# Designing a minibinder for a transposase domain

The target is a transposase InsH N-terminal domain-containing protein from Lachnospiraceae.

Target sequence: MLNNKYYNEFFEIGQQKINFSFFELCLPDDDPVYTLKKVMEELDFSGLLANCSDKGRIGYNPIMMYAVVTYANMRGVRAVDRIVELCERDLAFIWLTKGQRPKRDAFYEFKNKKTDG

Starting binder: SEIEREALEEFIRRARAEEISERDIQRYARIIRRNARNRIEFLGDETDEVARFHWKLYGLIYLYEGIKKRRRERAARGEGGESQ

Predicted starting complex, target first:
């Protein structure tokens, strides 16, 4: 699992993080989203990743999408349109997505990625 | 279930009152990690097992936030007296 490209990308394994993004400078250093990411780093995503096709050119990192949905749900937000707004306006969600702005279709594709229909 | 939610709430309450050590929280974290593989799936139609796993995961995050808060409060009072 530690050699999976999505895992390594999201948790920045084997990469130097030389530059802080503007979002990291504006986000308090004790923000709960940092705790979420640290806890998630220790989880086993092999089940999630085994169900994903290797169609990454149009899809977002599935671990990132899981983190966004999980954190939104933890904060009581379940409606997809509201999660999309969080990714546009909320510093913690902007940090989680590295400024990527997944829209409705991305979340619905994530939910249905393993289905044949 | 209601019983499992009540048990989680009691565990969090004890940790906030410093009755549950960081070592106990790490043991709880290891249990969550062992169960993650088959519970981390697409968040479509949640089974009861997936829902209960995510409740426990939220609890773990809140427990760590509680530890962070207590450490900050001790540092603010100066009783630790030490830099990081």
């Amino acid at each position: 699992m530690l050699n999976n490209k999505y895992y390594n990308e999201f948790f920045e394994i084997g990469q130097q993080k030389i530059n802080f993004s503007f979002f990291e400078l504006c986000l308090p250093d004790d923000d709960p989203v940092y705790t979420l990411k640290k806890v998630m780093e220790e989880l086993d995503f092999s089940g999630l990743l085994a169900n994903c096709s290797d169609k990454g050119r149009i899809g977002y990192n599935p671990i990132m999408m899981y983190a966004v949905v999980t954190y939104a749900n933890m904060r009581g937000v379940r409606a997809v349109d509201r999660i999309v707004e969080l990714c546009e306006r909320d510093l913690a969600f902007i940090w989680l997505t590295k400024g990527q702005r997944p829209k409705r279709d991305a979340f619905y594709e994530f939910k249905n990625k393993k289905t044949d229909g | 279930s209601e019983i499992e939610r009540e048990a989680l709430e009691e565990f969090i309450r004890r940790a906030r009152a410093e009755e549950i050590s960081e070592r106990d929280i790490q043991r709880y974290a290891r249990i969550i990690r062992r169960n993650a593989r088959n519970r981390i799936e697409f968040l479509g139609d949640e089974t009861d097992e997936v829902a209960r796993f995510h409740w426990k995961l939220y609890g773990l995050i809140y427990l760590y936030e509680g530890i962070k808060k207590r450490r900050r409060e001790r540092a603010a009072r100066g009783e630790g007296g030490e830099s990081q």

All structures and binding effects here are computed estimates that would need testing in the laboratory.

## I40V, L43H and H54R

Do I40V, L43H and H54R together reduce the binder's affinity? Yes, the predicted drop is large. Val40 keeps most of Ile40's target neighbors, but His43 loses Leu43's packing against target Tyr66 and Val69. Arg54 gives up a hydrogen bond to Tyr66 and sits near target Arg78, where like charges may repel. No single change can be blamed, and the starting design remains the parent, the design to beat.

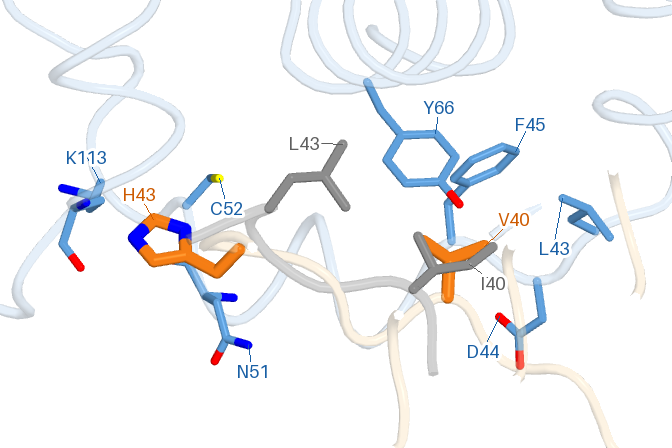
I40V and L43H near target Phe45 and Tyr66, with old side chains gray, new ones orange and target residues blue. Dashes in these pictures mark polar contacts in a single prediction; the discussion ignores those that don't recur across predictions.

## I40L, Y58F and K68I

Does a candidate with I40L, Y58F and K68I outperform the parent? No, it is predicted to do far worse, with no reliable placement on the target. In the parent, Ile40 nestles against target Leu43, Phe45, Leu48 and Tyr66, Tyr58 touches Asn73 and Met74, and Lys68 hydrogen-bonds to Asp30 and Thr35. Isoleucine cannot make those side-chain bonds, though any of the three changes could be responsible.

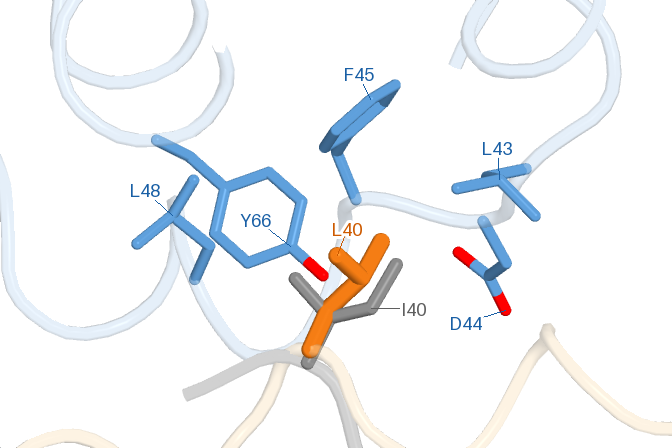
I40L beside target Leu43, Phe45, Leu48 and Tyr66.

## V50E

Is V50E a gain, a loss or neutral for binding? It is a predicted gain. Val50, in the third helix, has no steady contact, whereas Glu50 reaches target Leu48 and forms a salt bridge with Lys114. The binder also shifts, pairing its Glu41 with target Arg78 and bringing its Phe42 against Val80, so the benefit may extend beyond one charge pair. This candidate becomes the parent.

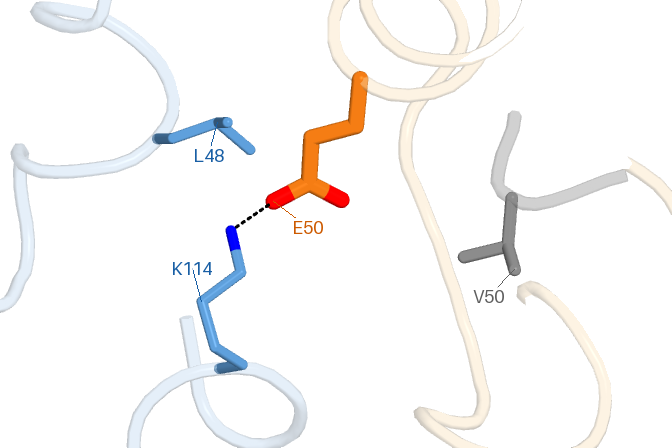
V50E near target Leu48 and Lys114, with the old binder overlaid on the new pose.

## R39S, E46P and H54F

Do R39S, E46P and H54F raise, lower or preserve binding? They raise it, in the prediction. Ser39 removes a positive charge near target Lys114 and hydrogen-bonds to Asn73. Phe54 lies against target Tyr66, as the histidine does, while loop position 46 has no steady contact before or after.

Binder Glu41 and Glu50 lose their salt bridges, and Glu50 now bonds to Tyr66. Relief of repulsion and a more hydrophobic ring may both help, but the credit cannot be divided. All three changes carry forward into the new parent.

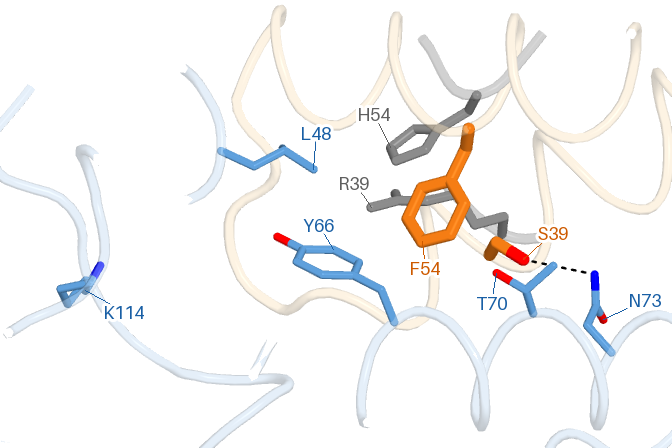
R39S and H54F with target Tyr66, Asn73 and Lys114.

## N38D

Does N38D weaken binding? Yes, the modelled loss is large. Both side chains rest against target Arg78 from the second helix, but the aspartate gains no salt bridge. Meanwhile binder Phe42 loses target Lys111, and Phe53 loses Tyr66. The new charge may unsettle how the binder sits, despite its positive neighbor.

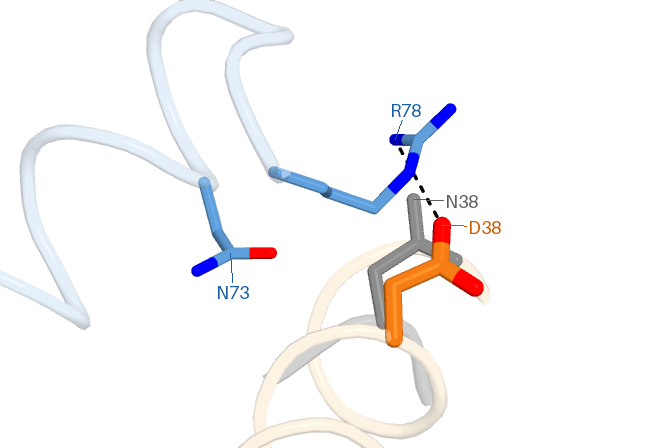
N38D beside target Asn73 and Arg78.

## N35D

Does the N35D candidate bind better than the parent? No, they are expected to perform alike. Asn35 makes a backbone hydrogen bond with target Asn73, whereas Asp35 only grazes Asn73 and Met74. That bond seems dispensable, and the parent stays.

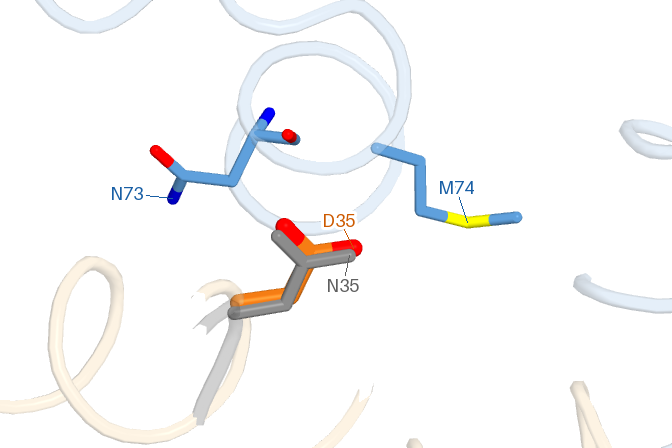
N35D next to target Asn73 and Met74.

## E49Q

Does E49Q count as a gain, a loss or neither? It is a large predicted loss, leaving no dependable bound arrangement. Glu49, in the third helix, lies against target Gly47. Glutamine is similar in size but uncharged, and this modest contact does not explain the result.

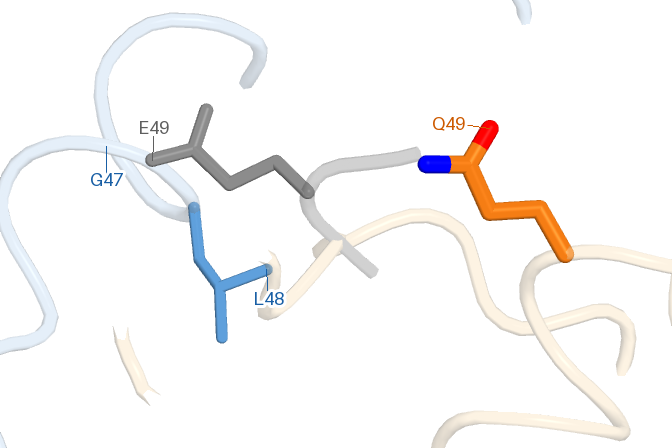
E49Q near target Gly47 and Leu48, with the candidate overlaid on the parent's pose.

## G80P

What does G80P do to binding? It preserves it, by the computed estimate. Neither residue makes steady target contact from the binder's tail, so stiffening the backbone here appears to offer nothing. The change is not kept.

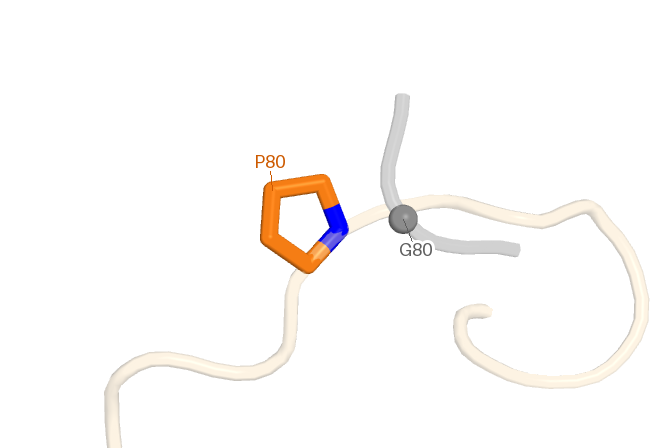
G80P, with the old binder overlaid on the new pose and no target residue close enough to draw.

## N35D, N38D and S83P

Do N35D, N38D and S83P together reduce affinity? Yes, predicted binding falls sharply, and the complex becomes uncertain. The aspartates replace residues touching target Asn73 and Arg78, while Ser83 has no steady partner. N38D is the likeliest cause, since it is damaging alone and N35D is not.

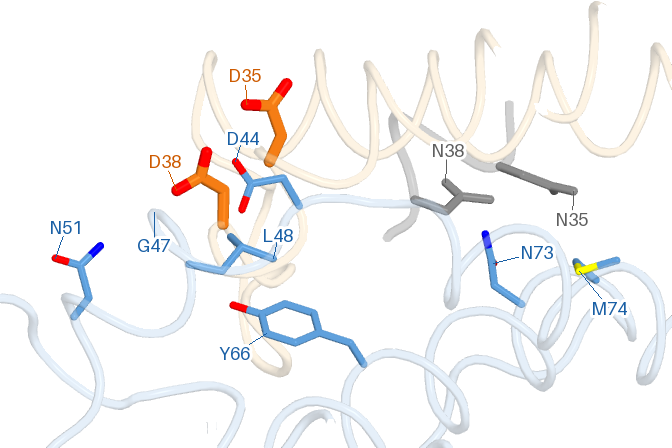
N38D and N35D with target residues including Tyr66, Asn73 and Met74, the candidate overlaid on the parent's pose.

## Y58F

Does the Y58F candidate outperform the parent? No, their predicted binding is about equal. Removing the hydroxyl costs hydrogen bonds to target Asn73 and the Thr70 backbone, but the ring still presses against Thr70 and Met74. Packing seems to matter more here than those bonds. The parent keeps Tyr58.

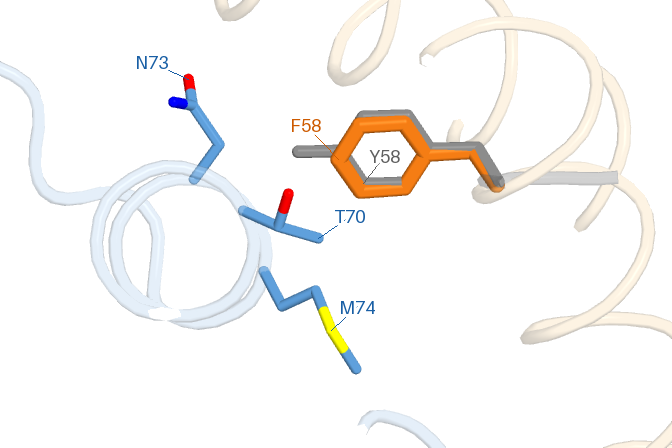
Y58F against target Thr70, Asn73 and Met74.

## N35R, L43I and F53V

Are N35R, L43I and F53V a gain, a loss or neutral? Together they are a large computed loss. Arg35 still bonds to target Asn73, and Ile43 retains the contact with Phe110. Phe53, however, covers target Leu43, Phe45, Leu48 and Tyr66, whereas the smaller Val53 only brushes Leu43. Uncovering this hydrophobic patch is the probable cause, though F53V is not tested alone.

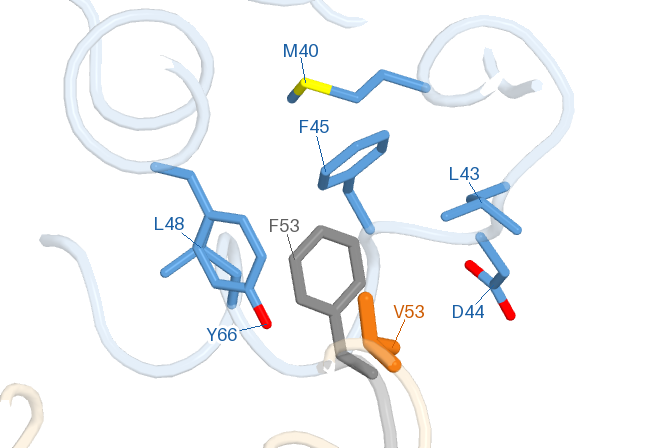
F53V facing target Leu43, Phe45, Leu48 and Tyr66.

## F42I

Does F42I raise, lower or preserve binding? It lowers predicted binding greatly, and no convincing complex emerges. Phe42, at the end of the second helix, sits among target Val69, Val80, Ile83 and Lys111. Isoleucine is also hydrophobic, but its shorter, branched shape probably cannot fill this space.

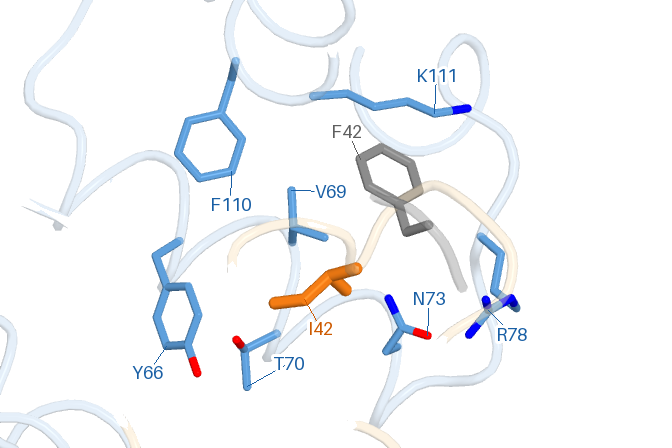
F42I near target Val69, Phe110 and Lys111.

## E50V, G59A and R71L

Do E50V, G59A and R71L reduce affinity? No, the prediction stays about level. Val50 keeps the contact with target Leu48 but loses the hydrogen bond to Tyr66, and positions 59 and 71 have no steady partners either way. Glu50 thus seems less important in this parent than when first introduced, unless the other changes compensate. None is adopted.

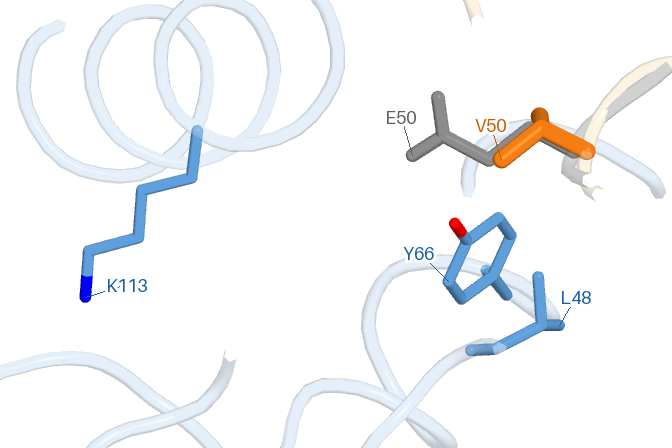
E50V near target Leu48, Tyr66 and Lys113.

## F42K

Does the F42K candidate bind better than the parent? No, it is modelled as far worse, without a trustworthy position on the target. Lysine removes the ring and would bring a positive charge among target Val69, Val80 and Ile83, beside Lys111. Both shape and charge seem ill suited.

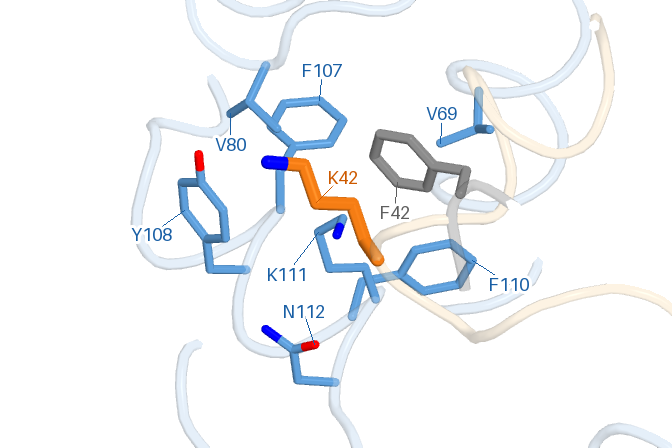
F42K near target Val69, Val80 and Lys111, with the candidate overlaid on the parent's pose.

## N38L, F42W and K56S

Do N38L, F42W and K56S amount to a gain, a loss or neither? They are predicted to be neutral. Leu38 stays against target Arg78, and Ser56 gives up Lys56's contact with target Leu43. Trp42 retains Val69, Ile83 and Lys111, trades Val80 for Phe110, and hydrogen-bonds to the Arg78 backbone. The site appears to accept a larger aromatic ring, but the parent stays.

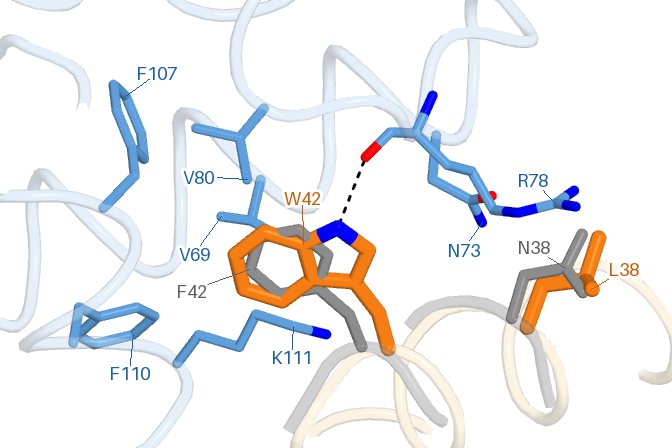
F42W and N38L among target Val69, Arg78, Phe110 and Lys111.

## F54L

What does F54L do to binding? It lowers the computed estimate steeply and leaves the binder's placement unresolved. Phe54 lies against target Tyr66, as His54 does in earlier designs. Leucine is hydrophobic but has no flat face, which suggests that this contact favors a ring.

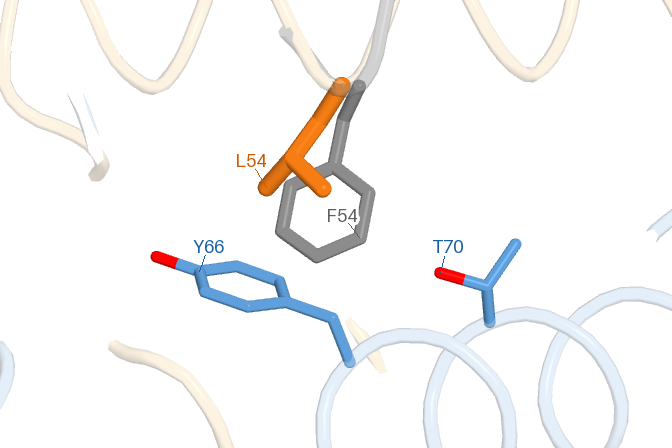
F54L beside target Tyr66 and Thr70.

## What this target wants from a binder

The best design combines R39S, E46P, V50E and H54F. It is predicted to bind better than the start, with a confidently modelled interface.

Final binder: SEIEREALEEFIRRARAEEISERDIQRYARIIRRNARNSIEFLGDPTDEEARFFWKLYGLIYLYEGIKKRRRERAARGEGGESQ

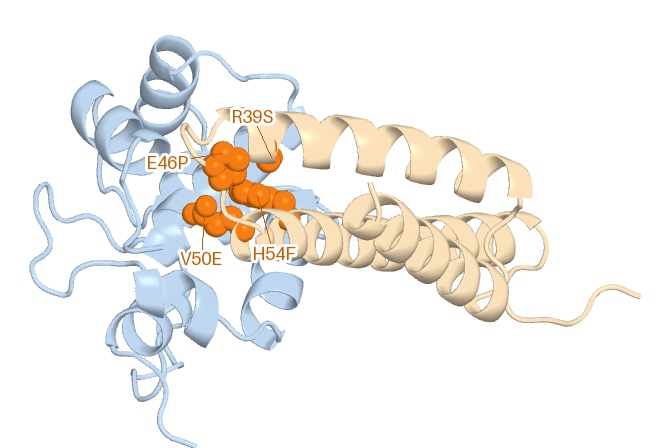
The final complex, with the target pale blue, the binder pale orange and side chains that differ from the start as orange spheres.

The predictions favor aromatic rings at three binder positions: phenylalanine or tryptophan at 42, by target Val69 and Ile83, and phenylalanine at 53 and 54, around target Tyr66. The evidence for 53 comes from a combined change. Position 58 accepts either tyrosine or phenylalanine against target Met74.

Binder Leu57 and Ile61 extend the hydrophobic contact across target Leu36 and Val39, while Glu65, Lys68 and Arg72 make polar contacts with target Thr35 and Asp30. None of these is tested individually.

The predictions also favor keeping Glu49, an uncharged residue at 38 and, less certainly, serine over arginine at 39. They argue against isoleucine or lysine at 42, valine at 53, and leucine or probably arginine at 54. Several individual hydrogen bonds appear expendable, whereas every candidate lacking a ring at 42, 53 or 54 is predicted to bind far worse.